Designing a minibinder against a RelE/ParE family toxin

This site on a type II toxin-antitoxin system RelE/ParE family toxin from Betaproteobacteria poses a problem of mixed chemistry. Its helices present aromatic and aliphatic side chains among acids and amides, beside a strand offering backbone hydrogen bonds. A binder has to cover the greasy patches without leaving polar groups buried and unpaired.

Target sequence: MKIQLLSTAFADIAEAQMFYEQQQKDLGVYFQDAIFADIDSLIVYAGVHSQFFGFYRALSKIFPYAIYYKVEAESVIVWHILDCRARPTHIKRMLKN

Starting 70-residue binder: MKLFSKKVILTFKNRKEFHEAEIEYFRERLQEKPDPEFTEQAIKYLNKLAKHYKIKIEKPLTPKTLLENQ

Modelled complex:
Amino acid sequence: MKIQLLSTAFADIAEAQMFYEQQQKDLGVYFQDAIFADIDSLIVYAGVHSQFFGFYRALSKIFPYAIYYKVEAESVIVWHILDCRARPTHIKRMLKN
Amino acid sequence: MKLFSKKVILTFKNRKEFHEAEIEYFRERLQEKPDPEFTEQAIKYLNKLAKHYKIKIEKPLTPKTLLENQ
């Protein structure tokens, strides 16, 4: 089982990390560490999460973010990592692109 | 053609590679935003990351270099 990020998911992490760092020193690094741990857990748990709009949706343990991914062959492909508090229509729009 | 304008799969061997990509992502991204305060704070953070992970930066990350042109 291999984990891969789309450039969209990379951008989501980068933007969220910067957002948290603006709020508090070193919170951006803490966010990134937490999100990578959540992503790494997909090696074991990929496919067990409920789905939203055709994507598996895994919740971050620490941050109010959800990881949207698909499973293709032996790969987990992370499409987006988005704030759980965003409106569903916004999330749907991000996932459509 | 810029790396981050296409939906592609990215792979990173380690955290340093991720931060290298992150620095280049923000180099382009910060030029597109007219927010000097956000830009200043972002540059401080990115330079701290580069120092910590020993990332070589050929073009300095400063407000001047980002605002004049890429």

All structures here are computed, and the changes in binding are estimates from those models that no experiment has checked. Each variant is built on, and compared with, the best design so far. Replacements always refer to the binder.

1. Y45F removes a hydroxyl from the binder's second helix, where the tyrosine hydrogen-bonds to target Q17 and lies against M18, E21 and V29. The predicted effect is neutral, so the starting design stays. Phenylalanine loses the hydrogen bond but touches the same residues, suggesting that the ring matters more than its hydroxyl.

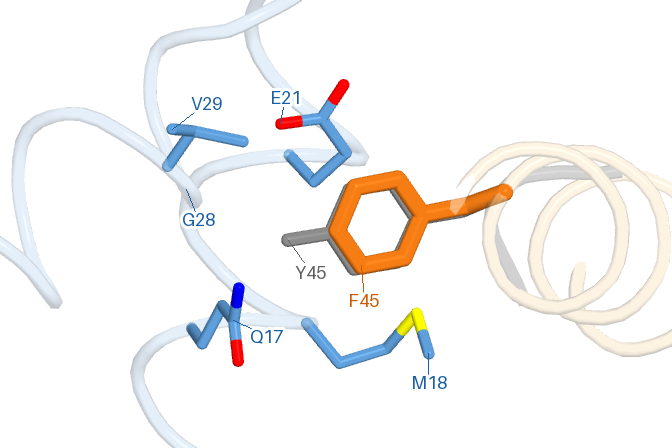
Y45F near target Q17, M18, E21 and V29, with the old side chain gray, the new one orange and target residues blue. Only one of the repeated predictions is pictured each time, with dashes for its possible hydrogen bonds; the text counts only contacts that most of the models share.

2. F38R/Y45F repeats that replacement and also changes F38, which rests on target M18 and Q22 from the same helix. Affinity is expected to stay about level, and neither is kept. R38 exchanges the ring's packing for a backbone hydrogen bond to target Q22, while binder Q41 loses touch with that residue. Gains and losses may cancel.

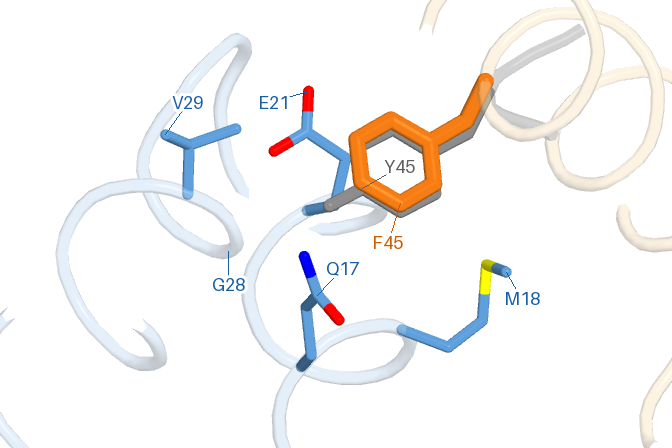
Y45F with target Q17, M18, E21, G28 and V29.

3. E22L/Q41R alters both helices. In the first, E22 only grazes target F10, A14, Q17 and Q32; in the second, Q41 leans on target Q22. The pair is expected to enhance affinity and becomes the best design so far. L22 settles against target F10, A14 and Q17, R41 keeps the Q22 contact, and binder Y45 gains contact with G28 and the V29 backbone. Trading a carboxylate for a hydrocarbon beside a greasy patch plausibly helps, but neither replacement is tested alone.

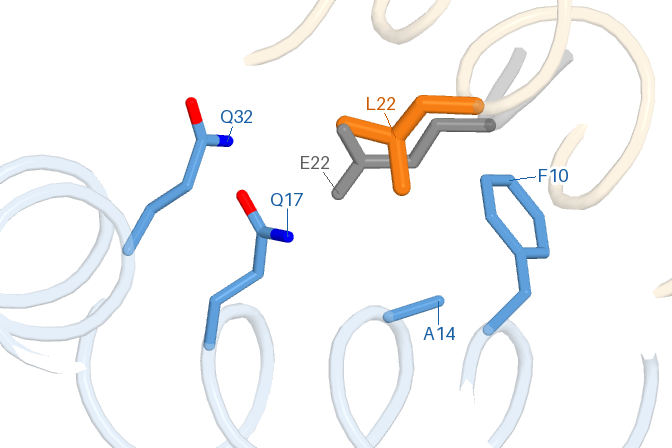
E22L with target F10, A14, Q17 and Q32.

4. V8T changes a residue in the binder's N-terminal loop whose backbone hydrogen-bonds to target S7. No appreciable change in affinity is predicted, and valine stays. Threonine makes the same bonds, as one would expect of main-chain interactions.

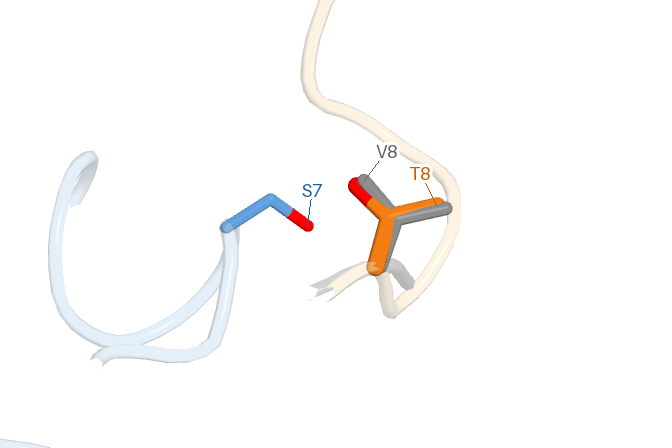
V8T beside target S7.

5. A21L/L22V changes neighbors in the first helix: A21 touches target F10, and L22 touches F10, A14 and Q17. The predicted effect is negligible, and the pair is dropped. L21 still meets F10, while the shorter V22 only brushes A14 and Q17. New target contacts from binder F12 and F18 may make up the difference.

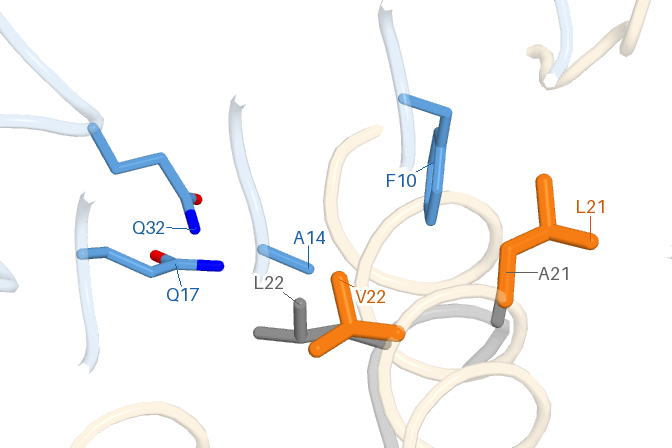
A21L/L22V with target F10, A14, Q17 and Q32.

6. L22F puts a ring in place of the leucine lying on target F10, A14 and Q17. Predicted affinity holds roughly steady, so leucine remains. F22 gives up target F10 and reaches M18 instead. The position seems to accept nonpolar side chains of several sizes.

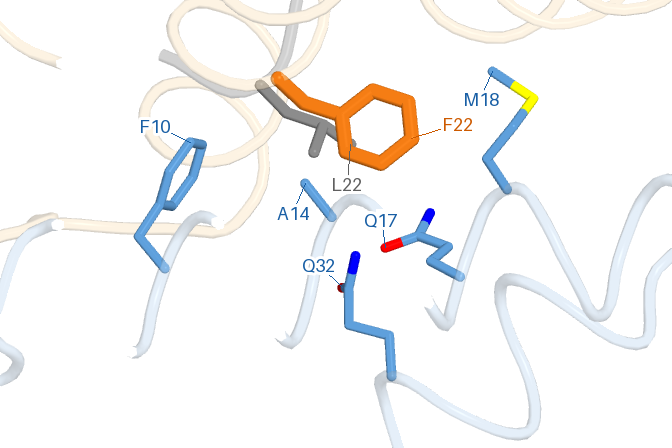
L22F among target F10, A14, Q17, M18 and Q32.

7. L10F/F26H changes the loop and the first helix. Binder L10 pairs its backbone with target L5 and nestles against S7 and F10, while binder F26 covers target A14 and M18. The predicted effect is strongly negative, and the variant is discarded. The model finds no reliable binding arrangement, so new contacts cannot be read. A bulkier residue could disturb the backbone pairing, or histidine could be too polar for its patch; the two are not separated.

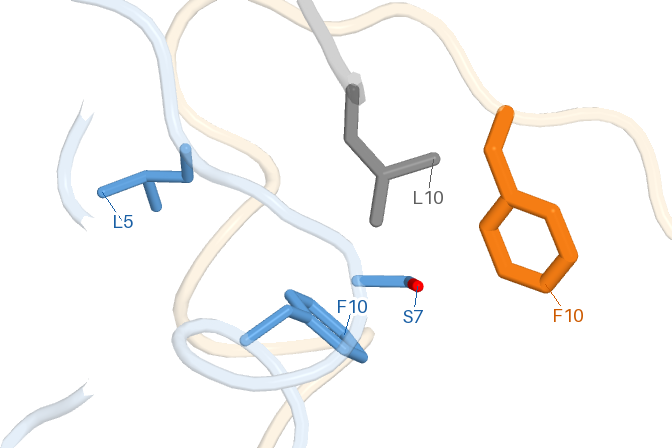
L10F near target L5, S7 and F10, with the variant laid onto the earlier design's pose.

8. F4L shrinks a loop residue that touches target F10. This is expected to make little difference to affinity and is not retained. Leucine has no consistent contact with the target, which suggests that the original contact is peripheral.

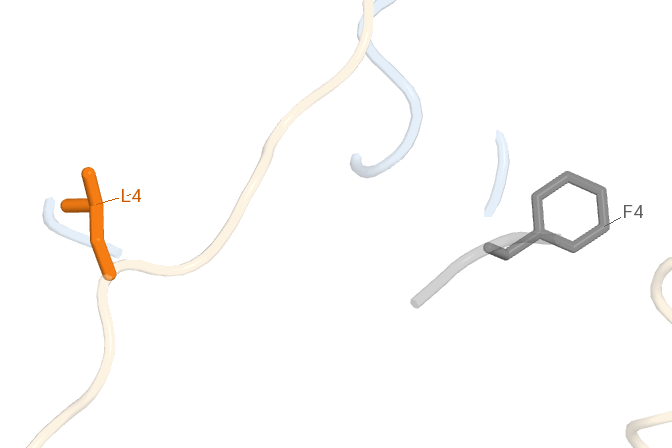
F4L, with the old binder laid onto the new pose and no target residue close enough to draw.

9. F18K/Y25F changes two aromatics in the first helix. F18 contacts target F10, Q32 and F36; Y25 spans target F10, A11, A14 and E15, hydrogen-bonding to E15. The predicted effect is about neutral, and both original residues stay. K18 still touches F10 and F36, probably through its methylenes, while F25 loses F10 and the hydrogen bond. Binder R15 loses its target contacts too, although binder K48 gains a salt bridge to E21. The contacts do not readily explain why so much loss is tolerated.

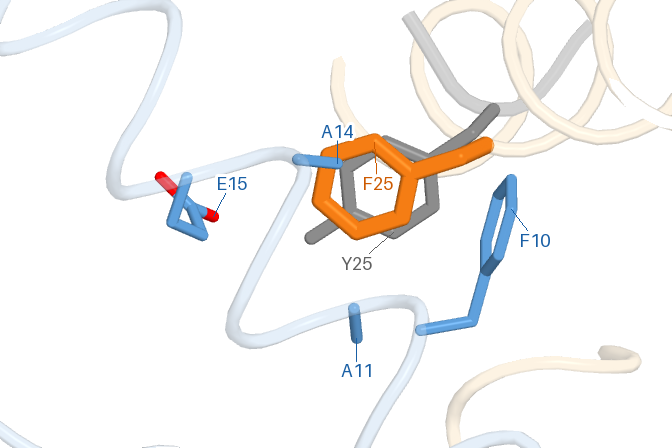
Y25F with target F10, A11, A14 and E15.

10. F26A/K48L replaces the ring over target A14 and M18, along with a second-helix lysine that pairs with target D26 but sits near the like-charged K25. Expected affinity hardly moves, and the pair is set aside. A26 makes no lasting contact, while L48 and binder L49 meet target V29. That packing and relief of charge repulsion may offset the missing ring and salt bridge.

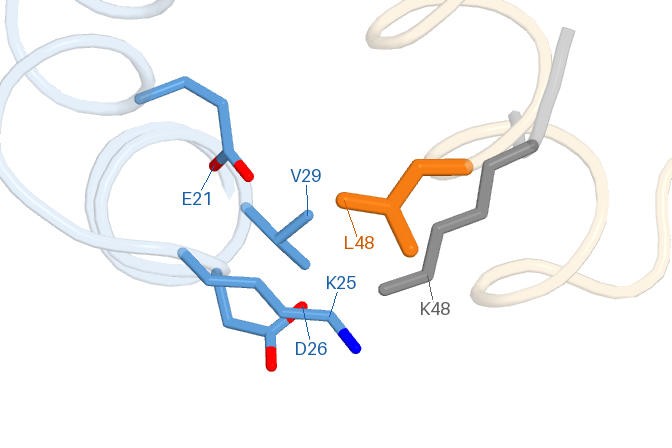
K48L with target E21, K25, D26 and V29.

11. Y45F returns, now on the E22L/Q41R background, where the tyrosine hydrogen-bonds to target Q17 and the V29 backbone and contacts M18, E21 and G28. The predicted effect is positive, making this the best design so far. F45 lies against all these residues without the hydrogen bonds. Binder F18 gains target I13, R41 gains M18, and K48 forms a salt bridge with E21. Since the same replacement is neutral in variants 1 and 2, the benefit seems to depend on context, perhaps through a small change in how the helices sit.

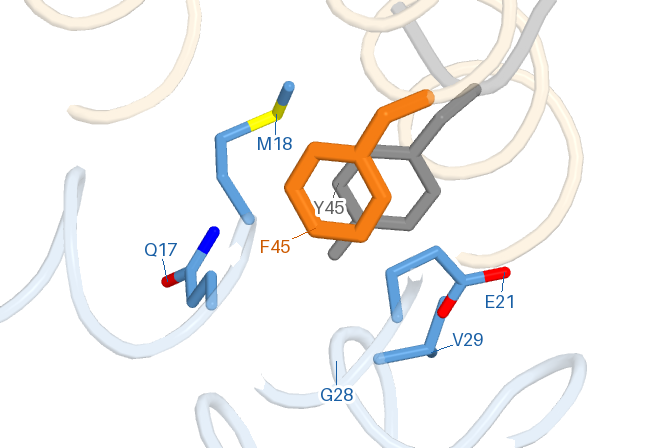
Y45F with target Q17, M18, E21, G28 and V29.

12. A21K introduces a long, charged side chain where alanine meets target F10. It is expected to reduce affinity, so alanine stays. K21 still touches F10, but binder F12 and L22 both lose that ring. Leucine is tolerated here in variant 5, so charge may be more of a problem than size alone.

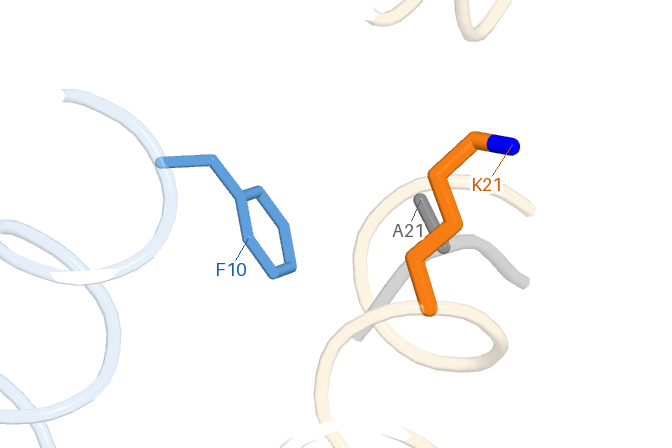
A21K beside target F10.

13. L49V shortens a second-helix residue resting on target V29. The predicted effect is essentially nil, and it is not carried forward. Valine only skims target V29 and Q32, suggesting that close packing here contributes little.

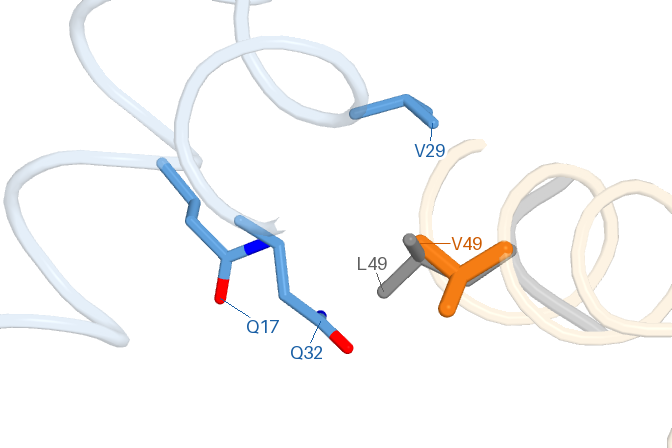
L49V near target Q17, V29 and Q32.

14. K6E reverses the charge of a loop residue whose backbone hydrogen-bonds to target S7. Affinity is expected to be much the same, and lysine stays. E6 keeps the bond, which presumably does not depend on the side chain.

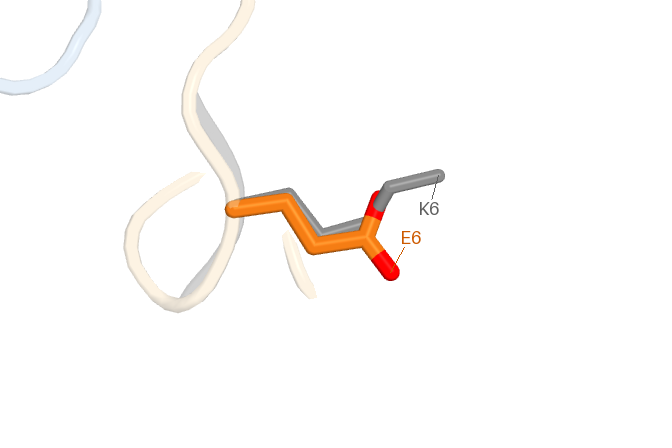
K6E, with no target residue close enough to draw.

15. R41Y/A42Y places two rings in the second helix. R41 touches target M18 and hydrogen-bonds to Q22, while A42 is only just within reach of M18. The pair is expected to reduce affinity sharply and is rejected. Both tyrosines contact M18, and Y41 bonds to the Q22 backbone, but binder F38 loses M18, F45 loses G28, and R29 loses its packing against E15. Crowding around the methionine is a likely cause, though neither replacement can be singled out.

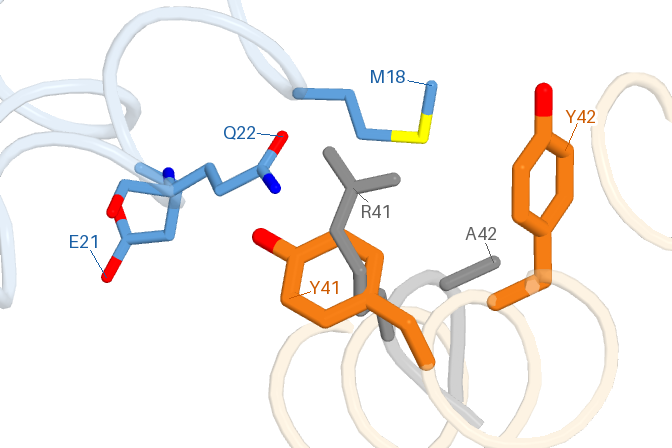
R41Y/A42Y with target M18, E21 and Q22.

16. F12L replaces the loop aromatic that lies against target F10. The predicted effect is negative, so phenylalanine stays. L12 touches target F36 instead, and the loop loosens: binder F4 leaves F10, K7 leaves T8, and V8 loses its backbone-to-backbone bond with S7. The ring may help hold this whole segment in position.

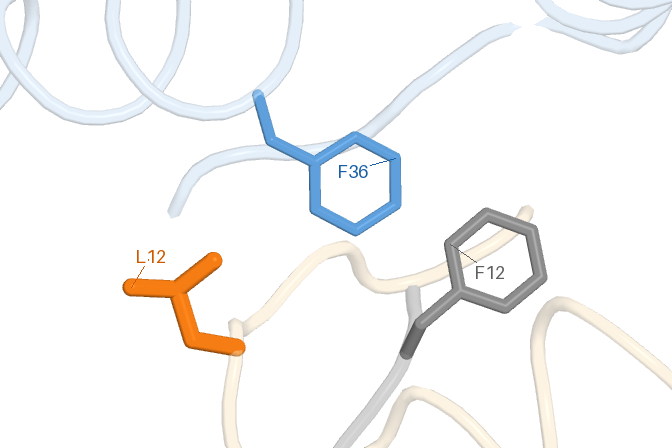
F12L near target F36, with the old binder laid onto the new pose.

The best design overall is variant 11, carrying E22L/Q41R/Y45F. Its interface is modeled with confidence, and its predicted affinity is far better than that of the starting design.

Final sequence: MKLFSKKVILTFKNRKEFHEALIEYFRERLQEKPDPEFTERAIKFLNKLAKHYKIKIEKPLTPKTLLENQ

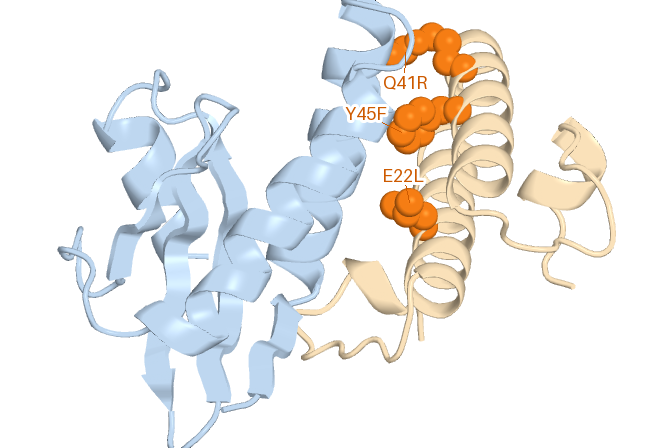
The whole final complex, with the target pale blue, the binder pale orange and side chains that differ from the start as orange spheres.

For this target, the predictions favor a nonpolar cluster around its F10 and A14, supplied by binder L10, F12, F18, A21, L22 and Y25. Position 12 does better with phenylalanine than leucine, 21 should avoid lysine, and 22 accepts several hydrophobic shapes. The binder loop follows target L5 and S7 through backbone hydrogen bonds, leaving side-chain freedom at 6 and 8. Combining a ring at 10 with histidine at 26 is strongly disfavored.

In the second helix, the models favor phenylalanine at 45, given L22 and R41, to cover the surface from target M18 to V29. Flexible R41 reaches both target M18 and Q22, whereas paired tyrosines at 41 and 42 are best avoided. Around the rim, binder R15, R29 and K48 pair with target D33, E15 and E21/D26 respectively, although the salt bridges from 15 and 48 can each be lost in variants with little predicted cost.